# A minibinder for a candidate ThiS protein

The target is a candidate ThiS protein from Burkholderiales: MIAITLNHERVPLEDGATLASLIASLPEAPAALATAVNGDFVPRARRPEVVLRDGDAVMTFEPITGG

The starting design is an 89-residue minibinder: GESDQQRMERVARRAVERLAERFPEYNLKYGNLEDFIVEVDADGDIWSFFFKYRGKMFGFTINPKGKSEDELVRRVAAAAIRKFAALLQ

The predicted pose of the binder on its target:
Amino acid sequence: MIAITLNHERVPLEDGATLASLIASLPEAPAALATAVNGDFVPRARRPEVVLRDGDAVMTFEPITGG
Amino acid sequence: GESDQQRMERVARRAVERLAERFPEYNLKYGNLEDFIVEVDADGDIWSFFFKYRGKMFGFTINPKGKSEDELVRRVAAAAIRKFAALLQ
């Protein structure tokens, strides 16, 4: 069991959790969501390669659909 | 032709100019690496804009399809201004 922050909130995860599995677990996450880990942007195709570690800071960035 | 990366960077540069005009006391410049970083990436059919100011981050995505460069700059600048203002409280 590890703990990361997602948009500044502490989230417990199983060992071996990836950025892809975290994002897939979010209800109603838009497909055009962008993510960063520890301040580094991670493209959608690379998310399965990123194994999250205890203390990682994950940020999400949503589409600007309005104005 | 121009690459997607070149187009994205021009949009980002123009949007940062508007952000800097709105907040002149913060000396915001595209390519300023001390206190302000801007990164742009194409990710399939979306563009991702990532900003870091003094260790704090904000960002957003936009689908560029069907939008002129001027419209993209306007939308990106407006979003960046709103999020930077929120970061300042």
């Amino acid at each position: 069991m590890i703990a990361i922050t997602l948009n500044h909130e502490r989230v417990p995860l199983e060992d071996g959790a990836t950025l892809a599995s975290l994002i897939a677990s979010l209800p109603e996450a838009p497909a055009a969501l962008a993510t960063a880990v520890n301040g580094d942007f991670v493209p959608r195709a690379r998310r399965p390669e990123v194994v999250l570690r205890d203390g990682d800071a994950v940020m999400t960035f949503e589409p600007i659909t309005g104005g | 032709g121009e690459s997607d990366q070149q187009r994205m960077e021009r949009v980002a540069r123009r949007a940062v100019e508007r952000l800097a005009e709105r907040f002149p006391e913060y000396n915001l410049k595209y390519g300023n690496l001390e206190d302000f970083i801007v990164e742009v990436d194409a990710d399939g059919d979306i563009w991702s804009f990532f900003f870091k100011y003094r260790g704090k981050m904000f960002g957003f995505t936009i689908n560029p399809k069907g939008k002129s460069e001027d419209e993209l700059v306007r939308r990106v600048a407006a979003a960046a201004i709103r999020k930077f203002a929120a970061l300042l409280q």

The site on the target includes a nonpolar patch around Ala32, Ala34 and Phe61, a stretch from Gly39 to Arg44, and the C-terminal tail bearing Ile64. The binder meets it mainly with three strands, the third of which forms backbone hydrogen bonds with target Glu62 and Ile64.

All complexes here are models, and the binding outcomes are predicted from them rather than measured. Each design is made from, and compared with, the best one so far, called the template.

## The binder's sheet and the target's Gly39–Arg44 stretch

The first design combines Lys52→Arg, in the binder's second strand, with Pro64→Val, in a loop. Neither original residue touches the target steadily. Predicted affinity rises, and both changes enter the template. Arg52 forms a salt bridge with target Asp40 and a hydrogen bond to the backbone of Gly39, while Val64 makes no steady contact. Arginine's broad guanidinium group can serve two partners, a plausible source of the gain, although the changes are not tested separately.

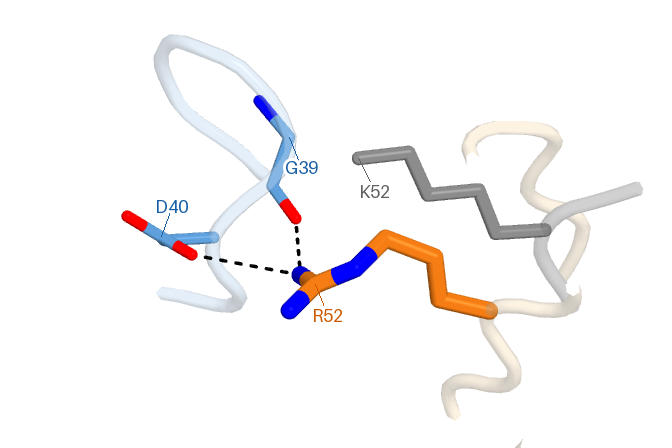
Lys52→Arg beside target Gly39 and Asp40, with the old side chain gray, the new one orange and target residues blue. Each close-up shows one of several predicted models, with close polar atoms joined by dashes; the text follows the consensus of the predictions, so the two can differ.

Next come Ser48→Trp and Thr61→Ile. Ser48, in the second strand, rests against target Phe41. Thr61, in the third, touches target Ala32, Leu33 and Ala34, hydrogen-bonds to the Ala32 backbone, and pairs its own backbone with Glu62 and Ile64. The modelled interaction gets much weaker, and no reliable binding arrangement emerges. Tryptophan may be too bulky here, and isoleucine lacks threonine's hydrogen-bonding hydroxyl.

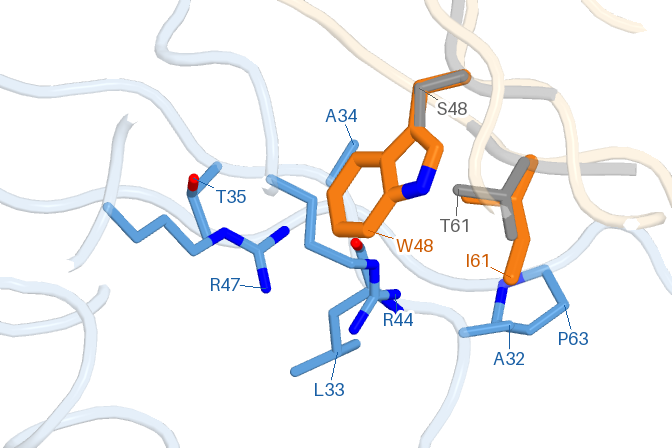
Thr61→Ile and Ser48→Trp, superimposed on the template's pose, with target residues including Ala32, Leu33 and Ala34.

Val40→Ala, Phe50→Arg and Ile62→Leu alter one position in each strand. Val40 grazes target Phe41, Phe50 lies against Ala36, Phe41 and Phe61, and Ile62 meets Ile64. Predicted affinity stays about level, so the template is kept. Ala40 has no steady contact, Arg50 retains only target Phe61, and Leu62 still meets Ile64. Binder Asp43 trades its salt bridge with target Arg44 for a hydrogen bond to that residue's backbone. The contacts do not explain why the lost packing costs so little.

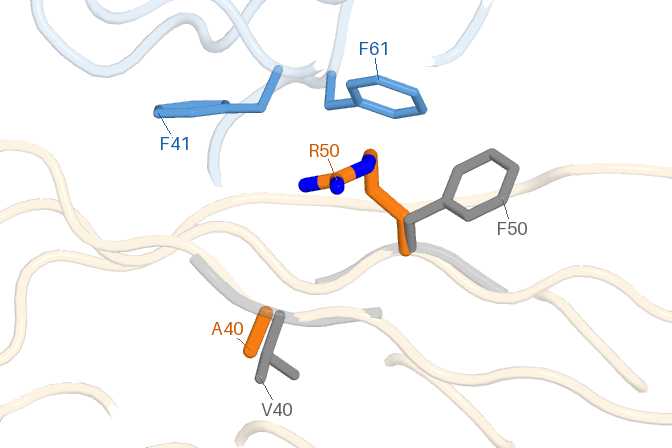
Phe50→Arg and Val40→Ala near target Phe41 and Phe61, with the old binder laid onto the new pose.

Asp43→Leu and Arg52→Phe change a loop residue that pairs with target Arg44 and a strand residue that engages Gly39 and Asp40. The predicted effect is strongly negative, and the binder cannot be placed with confidence. Neither replacement can form a salt bridge, which probably leaves the target's charges without partners.

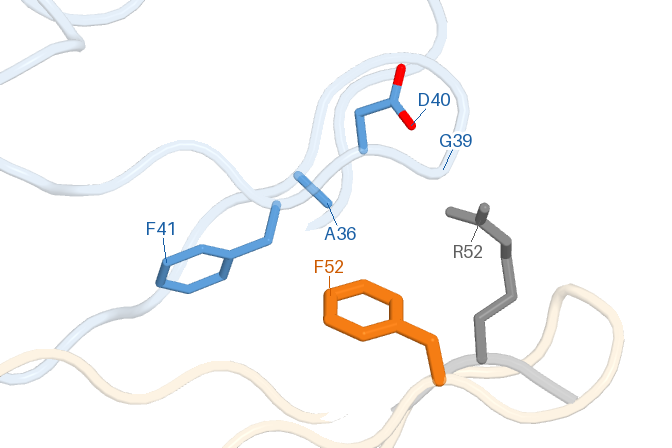
Arg52→Phe with target Ala36, Gly39, Asp40 and Phe41.

Another design pairs Val40→Ala with Asp43→Glu. In the template, Val40 brushes target Phe41 and Asp43 forms its salt bridge with Arg44. Predicted affinity falls sharply. Neither new residue holds a steady contact, and binder Asp41 loses target Phe41 and Pro43. Since the charge is unchanged, the two changes together may disturb the local geometry.

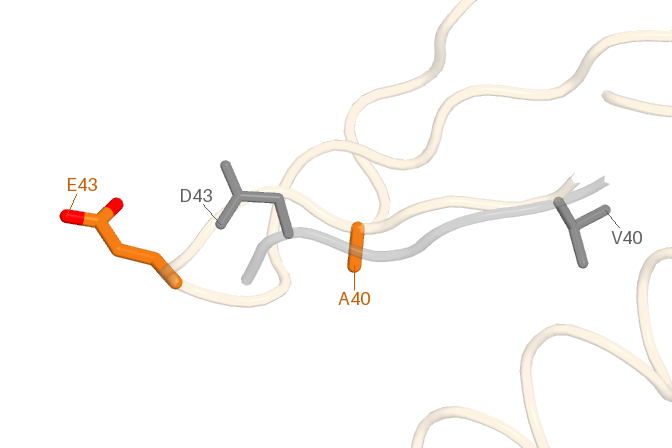
Asp43→Glu and Val40→Ala, with the old binder laid onto the new pose.

## Around target Ile64 and Arg44

Asp43→Glu is then combined with Phe60→Tyr. The aspartate pairs with target Arg44, and the phenylalanine, in the third strand, presses against Ile64. This design underperforms badly in silico and yields no dependable complex. Tyrosine's hydroxyl may be awkward in a nonpolar setting, but its effect cannot be separated from that of the longer acid.

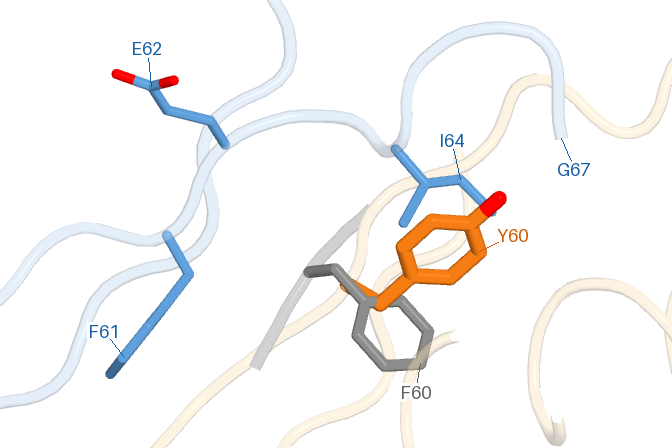
Phe60→Tyr, superimposed on the template's pose, near target Phe61, Glu62, Ile64 and Gly67.

Phe60→Gln replaces the same neighbour of target Ile64, while Arg75→Leu replaces a second-helix residue that hydrogen-bonds to the backbone of target Gly66. The modelled interaction becomes far weaker, leaving the new contacts uncertain. Glutamine gives up aromatic surface and leucine's side chain cannot donate a hydrogen bond, so either could loosen the hold on the tail.

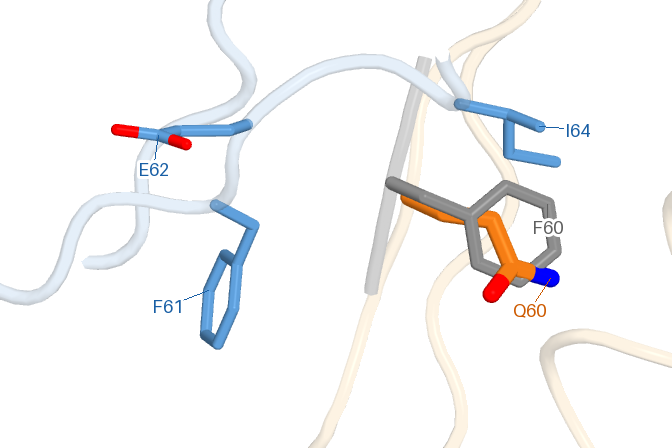
Phe60→Gln with target Phe61, Glu62 and Ile64.

Asp43→Glu, Arg52→Leu and Ile62→Val span the site, where the original residues contact target Arg44, Gly39 with Asp40, and Ile64, respectively. There is a large fall in predicted affinity. Glu43 touches target Arg44 and bonds to its backbone but forms no salt bridge, Leu52 has no steady partner, and Val62 keeps Ile64. The loss of both salt bridges is a likely cause.

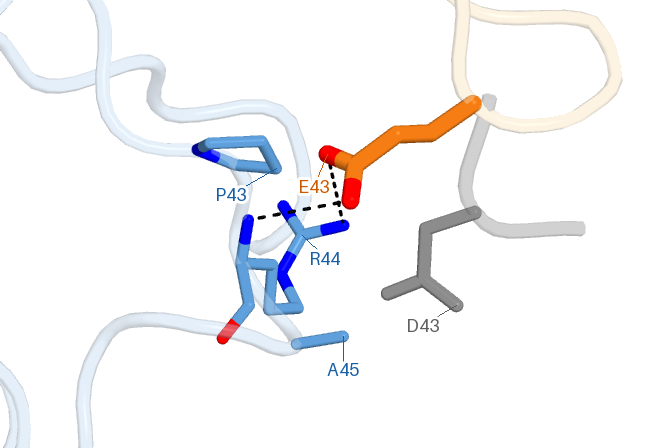
Asp43→Glu beside target Pro43, Arg44 and Ala45.

Lys67→Arg changes a loop residue with no steady target contact, and Ala79→Glu changes a second-helix residue that touches target Ile64. The modelled interaction gets stronger, and this design becomes the template. Arg67 hydrogen-bonds to the backbone of the target's terminal Gly67, while Glu79 still lies against Ile64, presumably through its methylene groups. An extra tether on the tail may account for the gain, though either change could contribute.

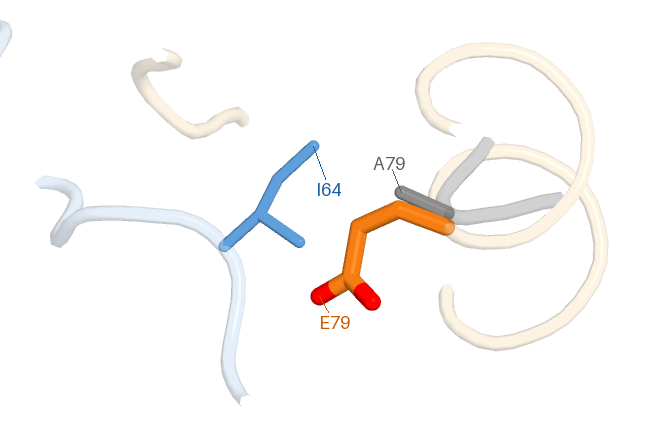
Ala79→Glu next to target Ile64.

On this template, Val40→Ile accompanies Asp43→Glu. Val40 now has no steady contact, and Asp43 still pairs with target Arg44. The predicted effect is roughly neutral, and neither change is kept. Ile40 just reaches target Phe41, and Glu43 preserves both the packing and the salt bridge with Arg44. Glutamate can therefore fit here, and its earlier results seem to depend on the surrounding sequence.

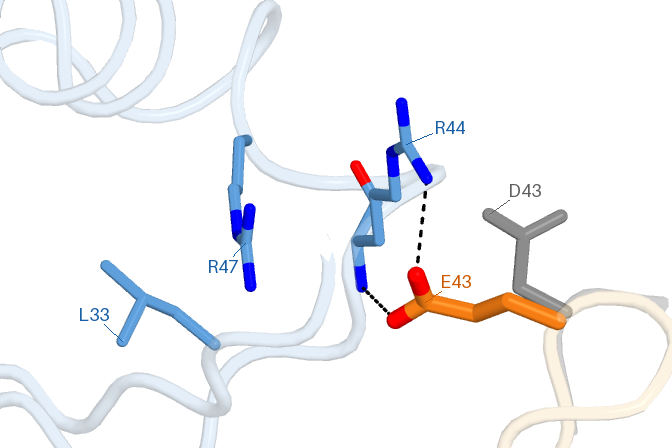
Asp43→Glu with target Leu33, Arg44 and Arg47.

Arg52→Phe and Phe60→Tyr are tried together, at the binder's contacts with target Gly39 and Asp40 and with Ile64. Predicted affinity falls steeply, with no trustworthy placement of the binder. Each change has already appeared in a poorly performing design. Losing arginine's polar bonds is a reasonable explanation, but the added hydroxyl may also matter.

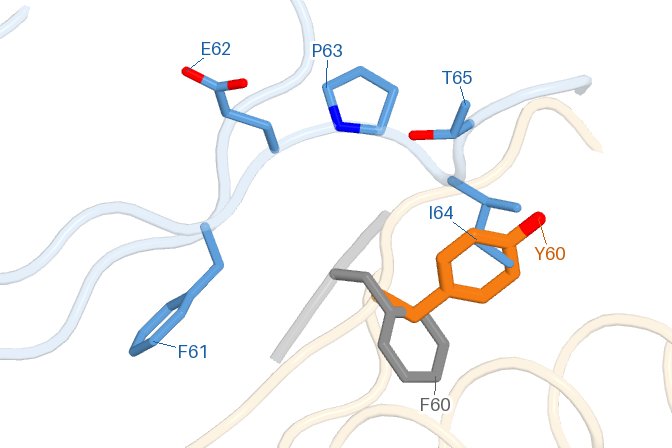
Phe60→Tyr, superimposed on the template's pose, alongside target Phe61 through Thr65.

## The target's tail and the Ala32 patch

In the next design, Ile62→Arg replaces a side chain resting on target Ile64, and Arg67→Lys replaces one bonded to the Gly67 backbone. It underperforms the template by a wide margin in silico. Arg62 touches both target residues and takes over the hydrogen bond to Gly67, which Lys67 only skims. The contacts alone do not explain the loss, though a charge at position 62 may be costly beside nonpolar groups.

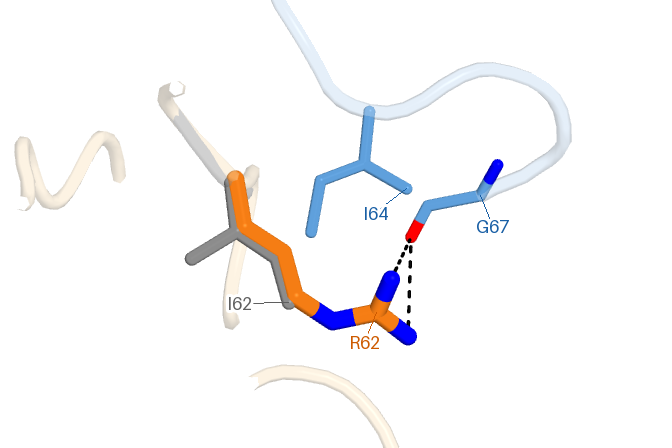
Ile62→Arg with target Ile64 and Gly67.

Ile46→Tyr, Phe58→Met and Arg75→Met come as a set. Ile46, in the second strand, touches target Ala32; Phe58, in the third, lightly meets Phe61; and Arg75 bonds to the backbones of Gly66 and Gly67. The predicted effect is heavily negative, and the binding geometry is unresolved. Lost hydrogen bonds to the tail or a lost aromatic ring in the sheet could be responsible, but no change is isolated.

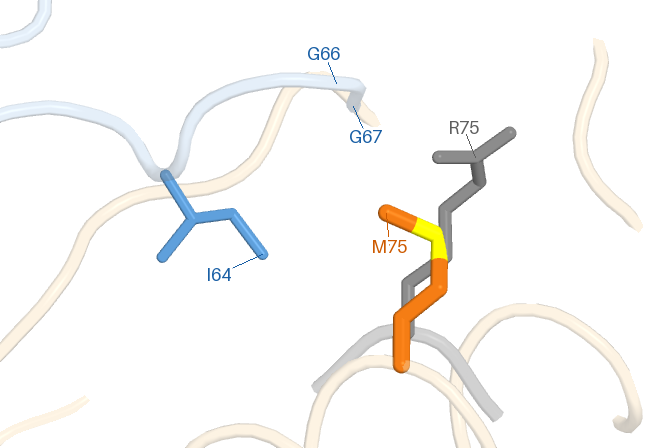
Arg75→Met near target Ile64, Gly66 and Gly67.

Val11→Ile, Ile46→Tyr and Ile62→Val follow. Val11, in the first helix, has no steady target contact, while Ile46 meets target Ala32 and Ile62 meets Ile64. The design outperforms the template in silico and replaces it. Tyr46 spreads across target Ala31, Ala32 and Pro63, and its backbone hydrogen-bonds to Arg44. Val62 keeps Ile64, and Ile11 remains without a partner. Binder Asp41 and Asp43 also gain hydrogen bonds with target Arg44, and binder Asn63 reaches Gly67. The ring's wider coverage is a plausible reason, though the credit belongs to the set.

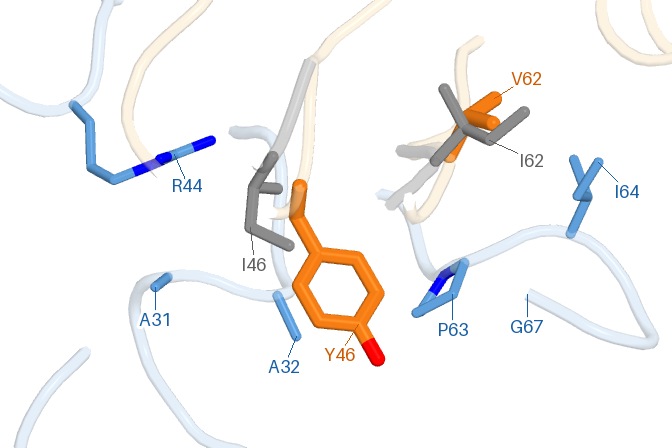
Ile46→Tyr and Ile62→Val with target Ala31, Ala32, Arg44, Pro63, Ile64 and Gly67.

## Beside target Phe61 and Phe41

Gly59→Ala alters a third-strand residue in faint contact with target Phe61, and Glu79→Gln alters a neighbour of target Ile64. The modelled interaction is much weaker, with no convincing bound arrangement. There may be no room for a methyl group at position 59. Position 79 has accommodated both alanine and glutamate, which makes glutamine the less obvious cause without clearing it.

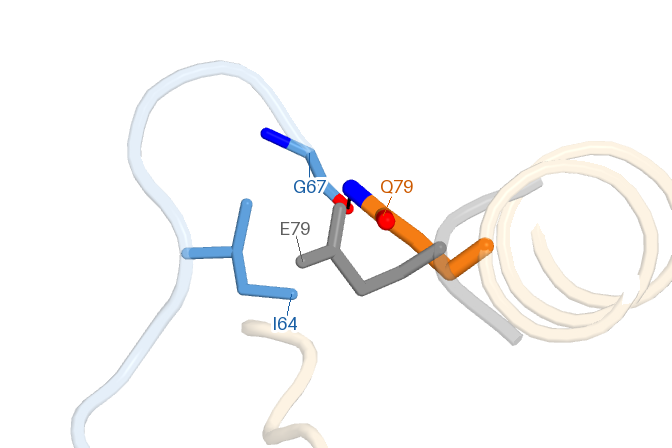
Glu79→Gln beside target Ile64 and Gly67.

Glu39→Met and Asp41→Glu both lie in the binder's first strand. Each original residue touches target Phe41, and Asp41 also meets Pro43 and bonds to the Arg44 backbone. Predicted affinity falls a long way, and the template stands. Met39 has no steady contact, and Glu41 keeps only Phe41. Binder Asp43 also loses contacts with target Arg44, and Arg52 loses its salt bridge to Asp40, suggesting that this whole edge of the interface shifts.

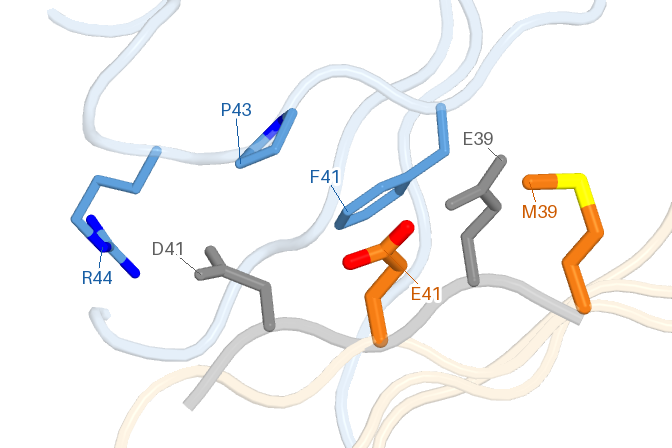
Asp41→Glu and Glu39→Met with target Phe41, Pro43 and Arg44.

## The whole interface

The best design carries Val11→Ile, Ile46→Tyr, Lys52→Arg, Ile62→Val, Pro64→Val, Lys67→Arg and Ala79→Glu. It far outperforms the starting design in silico, and its interface is modelled with confidence.

Its sequence is: GESDQQRMERIARRAVERLAERFPEYNLKYGNLEDFIVEVDADGDYWSFFFRYRGKMFGFTVNVKGRSEDELVRRVAAEAIRKFAALLQ

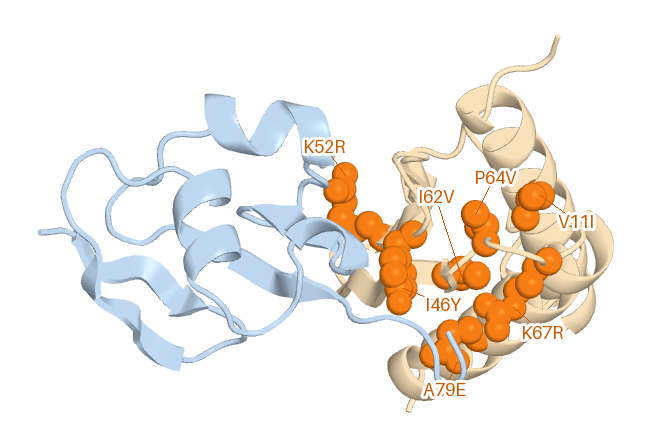
The final complex, with the target pale blue, the binder pale orange and side chains that differ from the start as orange spheres.

The predictions favor a largely nonpolar centre. Binder Phe50 and Met57 cover target Phe61, Tyr46 covers the Ala32 patch, and Phe60 and an aliphatic residue at 62 lie against Ile64. Binder Thr61 pairs with the target's backbone, and positions 48 and 59 are best left small.

At the edges, they favor polar side chains of suitable reach: binder Arg52 for target Gly39 and Asp40, the short acids Asp41 and Asp43 beside target Arg44, and arginines at binder positions 67 and 75 along the tail. Glutamate at 43 is tolerated in only one combination.

They disfavor designs that put hydrophobic residues at binder positions 43, 52 or 75, add polarity at 60 or charge at 62, enlarge 48 or 59, or alter 39 and 41 together. Because every design combines changes, these preferences are inferences about individual positions.